Engineer: Which surface of the target does the binder cover?

Analyst: A mostly helical face with loops along its edges. Greasy leucines and phenylalanines sit there among acidic aspartates and glutamates, so both oily contact and charge pairing are on offer.

Engineer: The target is a HemN C-terminal domain-containing protein from an Acidobacteriota bacterium, and the binder is a 70-residue minibinder of three helices.
Target sequence: MERGFMLEDTVRDSLLLTLAEYYENNPREFCRIPKGDLASALFRETVAELRNEGYVEEEVRGVIRFTERGYRAYRAGTPLCYFSEKLA
Starting binder: DSERIRRIRAYLDYLRENRLPSLRPRVRRYLSVALNLAELIERDPDGPEARALRRWLIQHYRRIRELVAQ

Predicted starting complex, target first:
Amino acid sequence: MERGFMLEDTVRDSLLLTLAEYYENNPREFCRIPKGDLASALFRETVAELRNEGYVEEEVRGVIRFTERGYRAYRAGTPLCYFSEKLA
Amino acid sequence: DSERIRRIRAYLDYLRENRLPSLRPRVRRYLSVALNLAELIERDPDGPEARALRRWLIQHYRRIRELVAQ
């Protein structure tokens, strides 16, 4: 049995790293997601979940940035994201 | 394409096996996610997400190289 990481977790972690980079450079700057990535249903669902939680805002489809709340949650979470075991 | 991904994977493995204690926490976070991306690509190179996974792997690889060079 392979102990694993989920595709969903990795996609989310990758997005979070990217958004954090933009936020740290300029909190007001939006990250534009390439069209190829937007075609992925998994990617769109990940963005939707983060938006619904109030962690990101989406100006138009594919143009995304961390909210202040989202960035603070990202920085406070060490380890990075969520795991199979959620942390409060 | 495939050869590029293999070269990137080899570099990331090198960092993990030989340089991990000296890497700053931020670099370790990128490395962890990049290694996961490389593994997912290897498991399903023709999957529906593979193009996006490759793009993110290359992006994070470049960032790792920049951070390590500092």

Analyst: Every structure and every outcome here is computed; nobody has measured binding. In the starting model, the binder's helices 2 and 3 make the contacts. Helix 2 lays Tyr30, Val33, Asn36, Leu37 and Leu40 along the target, with Arg26 facing target Glu21 and Glu24. Helix 3 adds Leu53, Arg55, Trp56 and Arg63, among others.

Engineer: The first round pairs Asp1Ser/Trp56Asn. Residue 1 is in the leading loop, 56 in helix 3. What happens?

Analyst: Predicted binding is improved, and the pair becomes the parent. Trp56 lies against target Val11, Asp37 and Phe43 and hydrogen-bonds to Asp37. Asn56 keeps the Asp37 bond and the Phe43 contact, and adds a hydrogen bond to Ser14. A small polar side chain probably suits this mixed spot, but the two mutations aren't separated, and residue 1 has no steady contact either way.

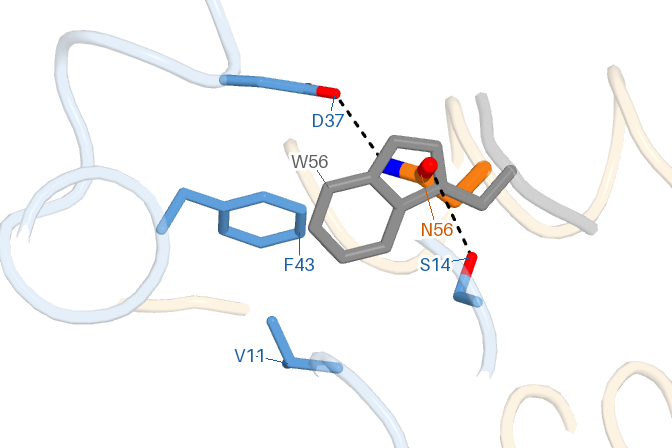
Trp56Asn, with the old side chain gray, the new one orange and target residues Val11, Ser14, Asp37 and Phe43 blue. Dashes in these pictures mark polar contacts in a single prediction; a bond that most other predictions lack is treated as absent in the text.

Engineer: Next, Arg26Lys/Leu40Glu/Arg55Gln, touching helices 2 and 3. How does that compare with the parent?

Analyst: It scores far below, so the parent stays. In the parent, Arg26 pairs with target Glu24, Leu40 rests on Leu7 and Thr10, and Arg55 pairs with Asp37 while touching Pro34 and Gly36. The model can't place the variant dependably, so its new contacts are unknown. Losing charge at 55 and oily surface at 40 may both hurt.

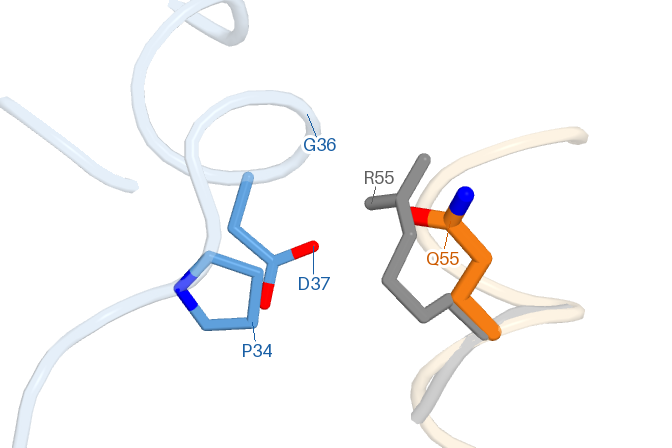
Arg55Gln, laid onto the earlier design's pose, near target Pro34, Gly36 and Asp37.

Engineer: Arg26Ala/Tyr30Phe/Arg55His is the following round. Does it hold up?

Analyst: It is predicted to be harmful, and the parent is kept. Ala26 loses the salt bridge to target Glu24. Phe30 still covers Leu17 but gives up the hydrogen bond to Glu21, and His55 touches only Pro34. The shared theme is lost polar pairing with acidic residues, though no single mutation can be blamed.

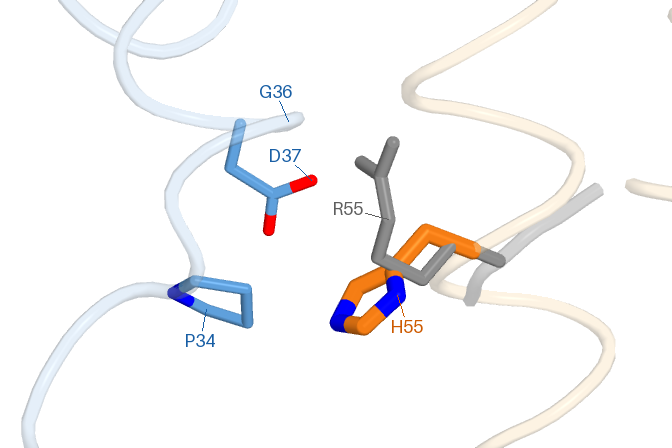
Arg55His beside target Pro34, Gly36 and Asp37.

Engineer: Now a single mutation in the middle of helix 2, Val33Met. What does it do?

Analyst: Predicted binding is sharply reduced; the parent stands. Val33 nestles against target Asp13, Ser14 and Leu17. No reliable placement emerges for Met33, but a likely reason is that the longer side chain is too big for the space.

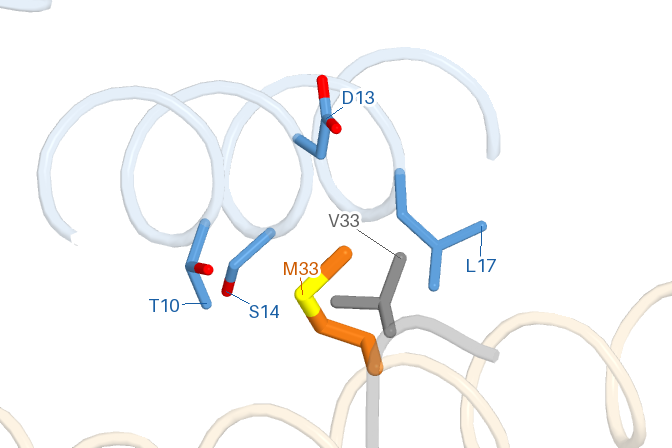
Val33Met, with target Thr10, Asp13, Ser14 and Leu17.

Engineer: Arg26Glu/Gln59Leu/Arg63Glu reverses two charges and makes helix 3's residue 59 greasy. The result?

Analyst: Far inferior by the score, so it is dropped. Arg26 and Arg63 form salt bridges with target Glu24 and Glu21, while Gln59 only grazes Thr18. The variant has no trustworthy pose, but glutamates facing glutamates should repel.

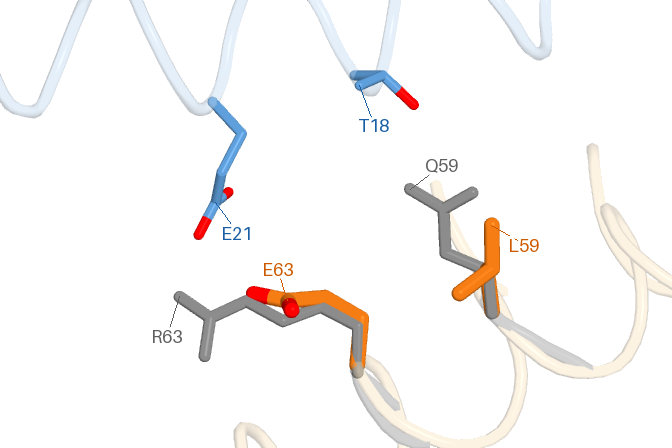
Arg63Glu and Gln59Leu, laid onto the earlier design's pose, near target Thr18 and Glu21.

Engineer: Arg4Glu sits in helix 1. Does it matter?

Analyst: It scores above the parent and replaces it. Neither Arg4 nor Glu4 has a steady target contact. The binder's His60 gains a contact with target Ser14, but the contacts don't really explain the gain.

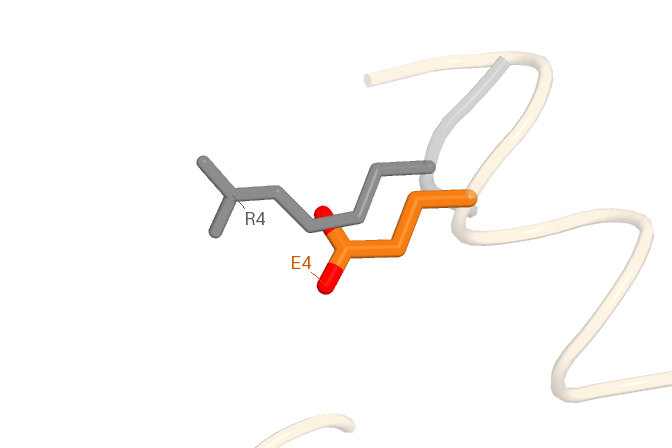
Arg4Glu, with no target residue close enough to be drawn.

Engineer: Back to helix 3, with Asn56Leu alone. What changes?

Analyst: Predicted binding falls a long way, and the parent remains. Leu56 still touches target Phe43 but drops the hydrogen bonds to Ser14 and Asp37. Because this mutation stands alone, it points to position 56 itself: a purely greasy side chain probably leaves those polar neighbors unsatisfied.

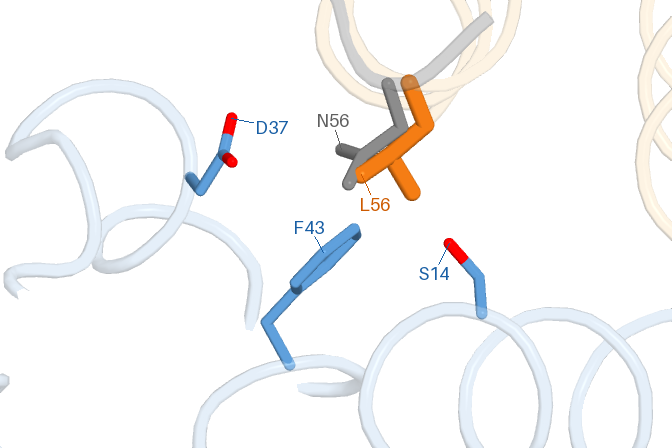
Asn56Leu, with target Ser14, Asp37 and Phe43.

Engineer: Tyr30Leu/Arg55Phe/Arg63Leu swaps three polar-capable side chains for oily ones. How does it fare?

Analyst: This one is predicted to be very harmful, and isn't carried forward. Leu30 keeps target Leu17, Phe55 keeps Pro34 and Leu63 keeps Glu21. What disappears is the hydrogen bond from Tyr30 to Glu21 and the salt bridges from Arg55 to Asp37 and Arg63 to Glu21. Oily contact apparently can't replace that pairing, taking the three together.

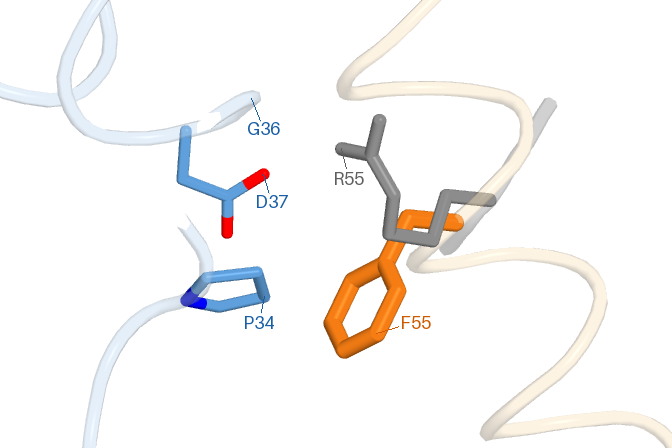
Arg55Phe near target Pro34, Gly36 and Asp37.

Engineer: And Leu37Ser/Arg55Asn, one mutation on each main helix?

Analyst: The score drops far below the parent, which stays. Ser37 hardly reaches target Thr10, and Asn55 hardly reaches Gly36 or Asp37, where Arg55 had a salt bridge. Both replacements are smaller, and Asn55 is uncharged, which plausibly weakens the site; their shares can't be told apart.

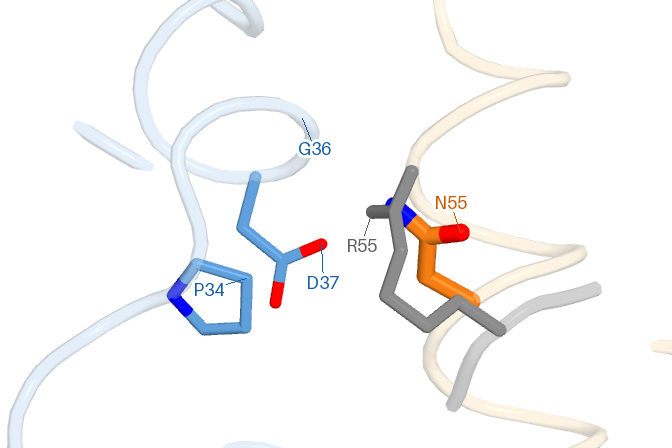
Arg55Asn beside target Pro34, Gly36 and Asp37.

Engineer: Ala52Asp is next, alone in helix 3. What is the verdict?

Analyst: Predicted binding is much reduced, so the parent holds. Ala52 sits against target Asp37 and Phe43. Asp52 has no dependable pose, but a negative charge held close to Asp37 would likely be repelled.

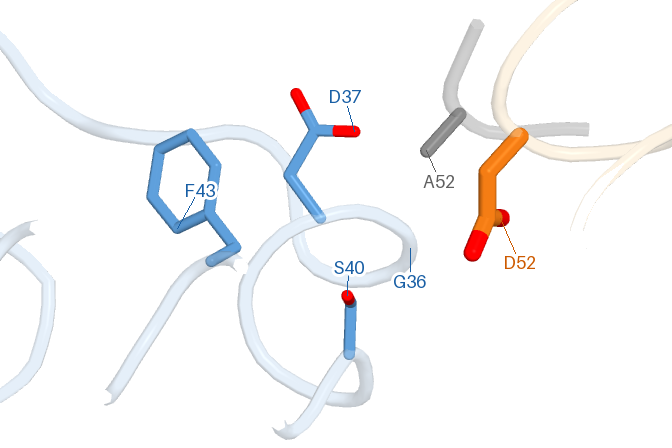
Ala52Asp, with target Gly36, Asp37, Ser40 and Phe43.

Engineer: Leu37Val/Leu53Val/Arg63Pro trims two leucines and puts a proline in helix 3. Better or worse?

Analyst: Much worse by the score; the parent is unchanged. Leu37 touches target Thr10, Leu53 touches Leu7 and Arg63 pairs with Glu21, but the variant's own contacts can't be read. Proline tends to break helices, a plausible cause, though the trimmed leucines may contribute.

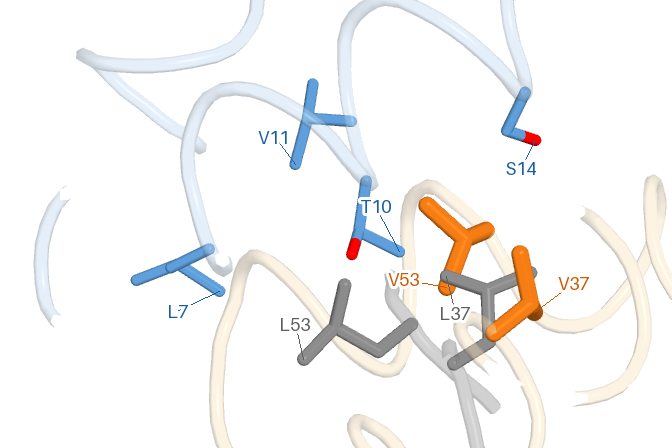
Leu37Val and Leu53Val, with target Leu7, Thr10, Val11 and Ser14.

Engineer: What about Arg29Thr, on helix 2?

Analyst: It is inferior to the parent by the score, and is set aside. Arg29 lies along target Leu17, which Thr29 scarcely reaches. The shorter side chain probably covers too little.

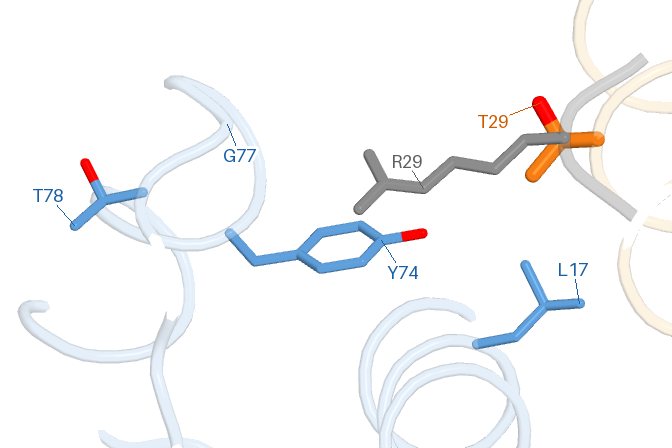
Arg29Thr near target Leu17, Tyr74, Gly77 and Thr78.

Engineer: Asn36Arg/Leu40His/Glu49Asn changes two helix 2 residues and one at the start of helix 3. What does the prediction say?

Analyst: It says helpful, and the trio becomes the parent. Asn36 touches only target Thr10. Arg36 reaches Phe5, Thr10 and Asp13, with a salt bridge to Asp13 and hydrogen bonds to Thr10 and the backbone of Asp9. His40 keeps Leu40's contacts with Leu7 and Thr10, adding hydrogen bonds to Thr10 and the backbone of Phe5. Asn49 keeps Glu49's contacts with Ser40 and Leu42. The extra polar pairing may explain the gain, but credit belongs to the trio.

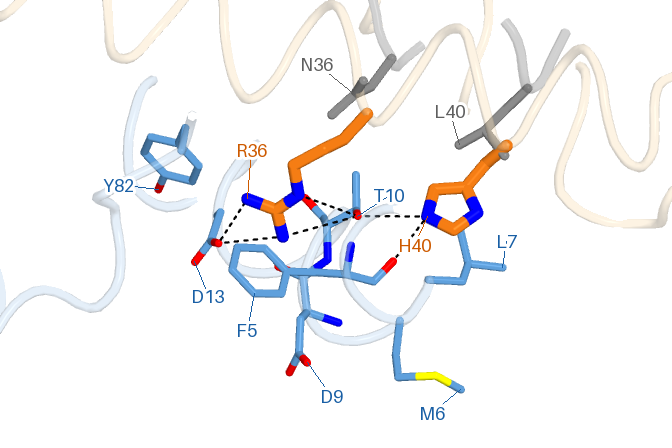
Asn36Arg and Leu40His, with target Phe5, Met6, Leu7, Asp9, Thr10, Asp13 and Tyr82.

Engineer: Then Leu31Val/Arg36Asn/Arg43Ala, all on helix 2. Does the score move?

Analyst: Hardly: predicted binding is unchanged, and the parent is kept. Val31 loses target Phe83, and Asn36 falls back to Thr10 alone. Ala43, however, removes a positive charge sitting near target Arg3, which may offset those losses. So Arg36's network is not shown to be essential.

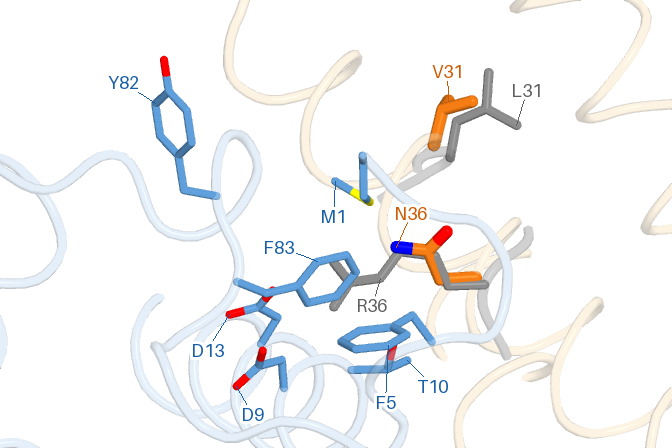
Arg36Asn and Leu31Val, with target Met1, Phe5, Asp9, Thr10, Asp13, Tyr82 and Phe83.

Engineer: Leu20Phe enlarges a greasy residue in helix 1. The outcome?

Analyst: Harmless by prediction, with a score level with the parent's, so nothing is carried forward. Leu20 touches target Phe83; Phe20 has no steady contact, and Leu31 also lets go of Phe83. That edge contact seems dispensable.

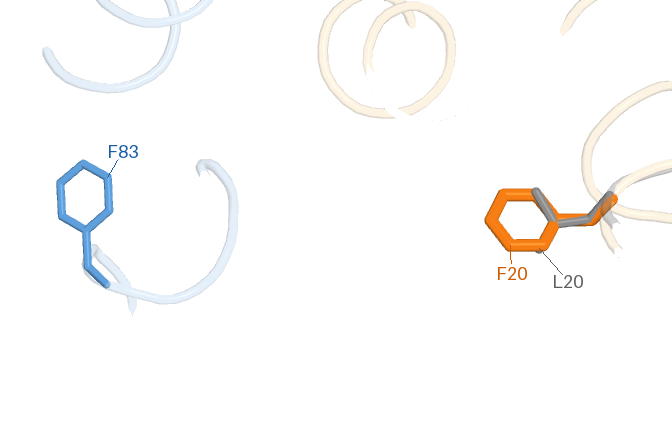
Leu20Phe, with target Phe83.

Engineer: Arg29Met/Arg36Glu removes one positive charge and reverses another. What follows?

Analyst: A steep predicted loss, and the parent stays. Arg29 rests on target Tyr82, and Arg36 holds the network around Asp13. The variant's pose isn't dependable, but Glu36 would put negative charge near Asp9 and Asp13, a likely problem. Met29's share is unknown.

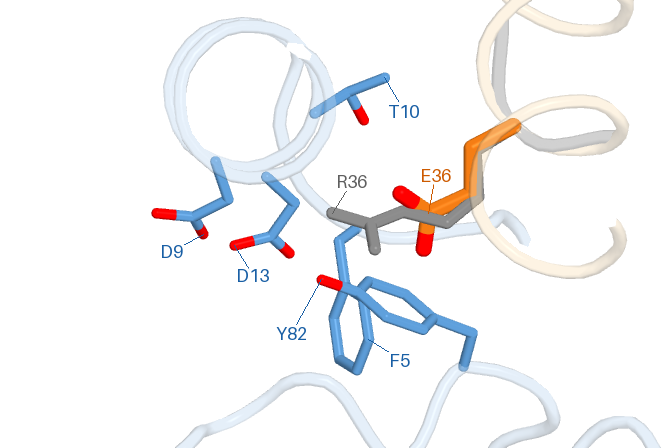
Arg36Glu, laid onto the earlier design's pose, near target Phe5, Asp9, Thr10, Asp13 and Tyr82.

Engineer: Arg29Gln/Ala52Glu revisits two positions. How do they do?

Analyst: They match the parent, which is retained. Gln29 trades target Tyr82 for Leu17 and Leu80, plus a hydrogen bond to Tyr74. Glu52 touches Ser40 and Phe43 and no longer contacts Asp37. The longer acid may escape the repulsion suspected for Asp52, although Gln29 could be compensating.

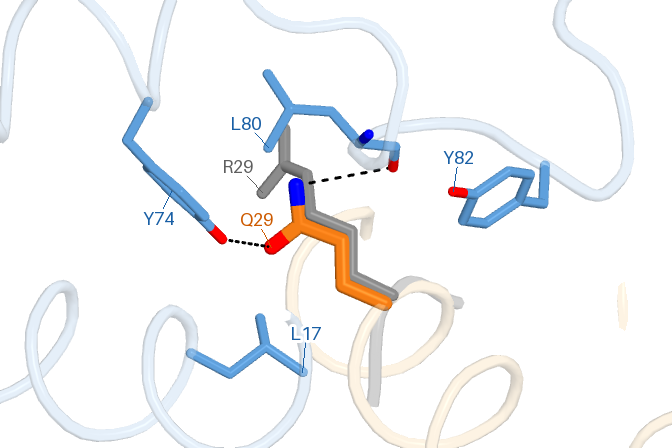
Arg29Gln, with target Leu17, Tyr74, Leu80 and Tyr82.

Engineer: And Arg28Ser/Tyr30Phe/Leu53Asp?

Analyst: Predicted binding is strongly reduced, and the parent survives. Arg28 only skims target Phe83, Tyr30 covers Leu17 and bonds to Glu21, and Leu53 sits on Leu7 and Phe43. The new contacts can't be trusted, but a charged Asp53 against those greasy residues is a plausible culprit.

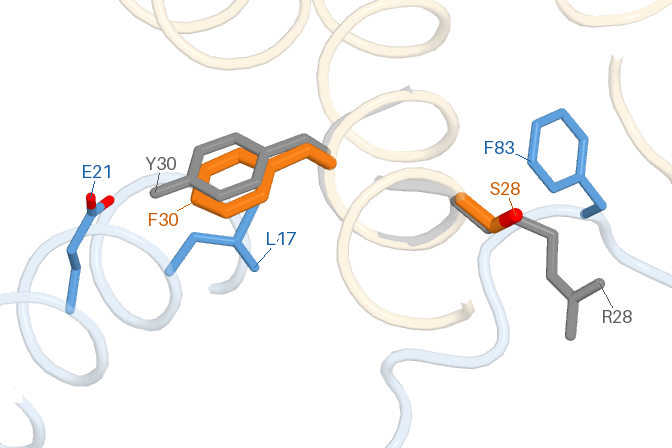
Tyr30Phe and Arg28Ser, laid onto the earlier design's pose, near target Leu17, Glu21 and Phe83.

Engineer: Which design stands at the end?

Analyst: The parent from the Asn36Arg/Leu40His/Glu49Asn round, which also carries Asp1Ser, Arg4Glu and Trp56Asn. It is predicted to be far superior to the start.
Final binder: SSEEIRRIRAYLDYLRENRLPSLRPRVRRYLSVALRLAEHIERDPDGPNARALRRNLIQHYRRIRELVAQ

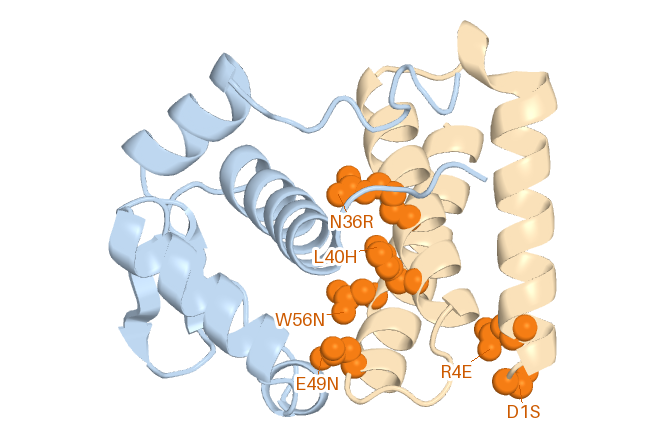
The whole final complex, target pale blue and binder pale orange, with side chains that differ from the start as orange spheres.

Engineer: So what does this target want from a binder?

Analyst: The predictions favor a compact, greasy helix 2 core with positive charge around it. Val33 fits beside Leu17, and methionine there is costly. Position 29 needs reach: arginine or glutamine serves, threonine falls short. Asparagine suits 56, where leucine loses the polar partners. At 52, alanine is safe and aspartate is poor; glutamate is tolerated, at least alongside Gln29.

Other lessons are less certain because mutations came together. Arginines at 26, 55 and 63 pair with Glu24, Asp37 and Glu21, and every round replacing any of them loses. Tyr30, Leu37 and Leu53 also look worth keeping. Arg36 and His40 belong to a winning trio, yet Asn36 is tolerated in one combination; glutamate at either position appears only in losing rounds. Contacts with Phe83 from 20 and 31 look optional. Above all, avoid placing negative charge against the target's acidic residues, or giving up polar pairs for grease alone.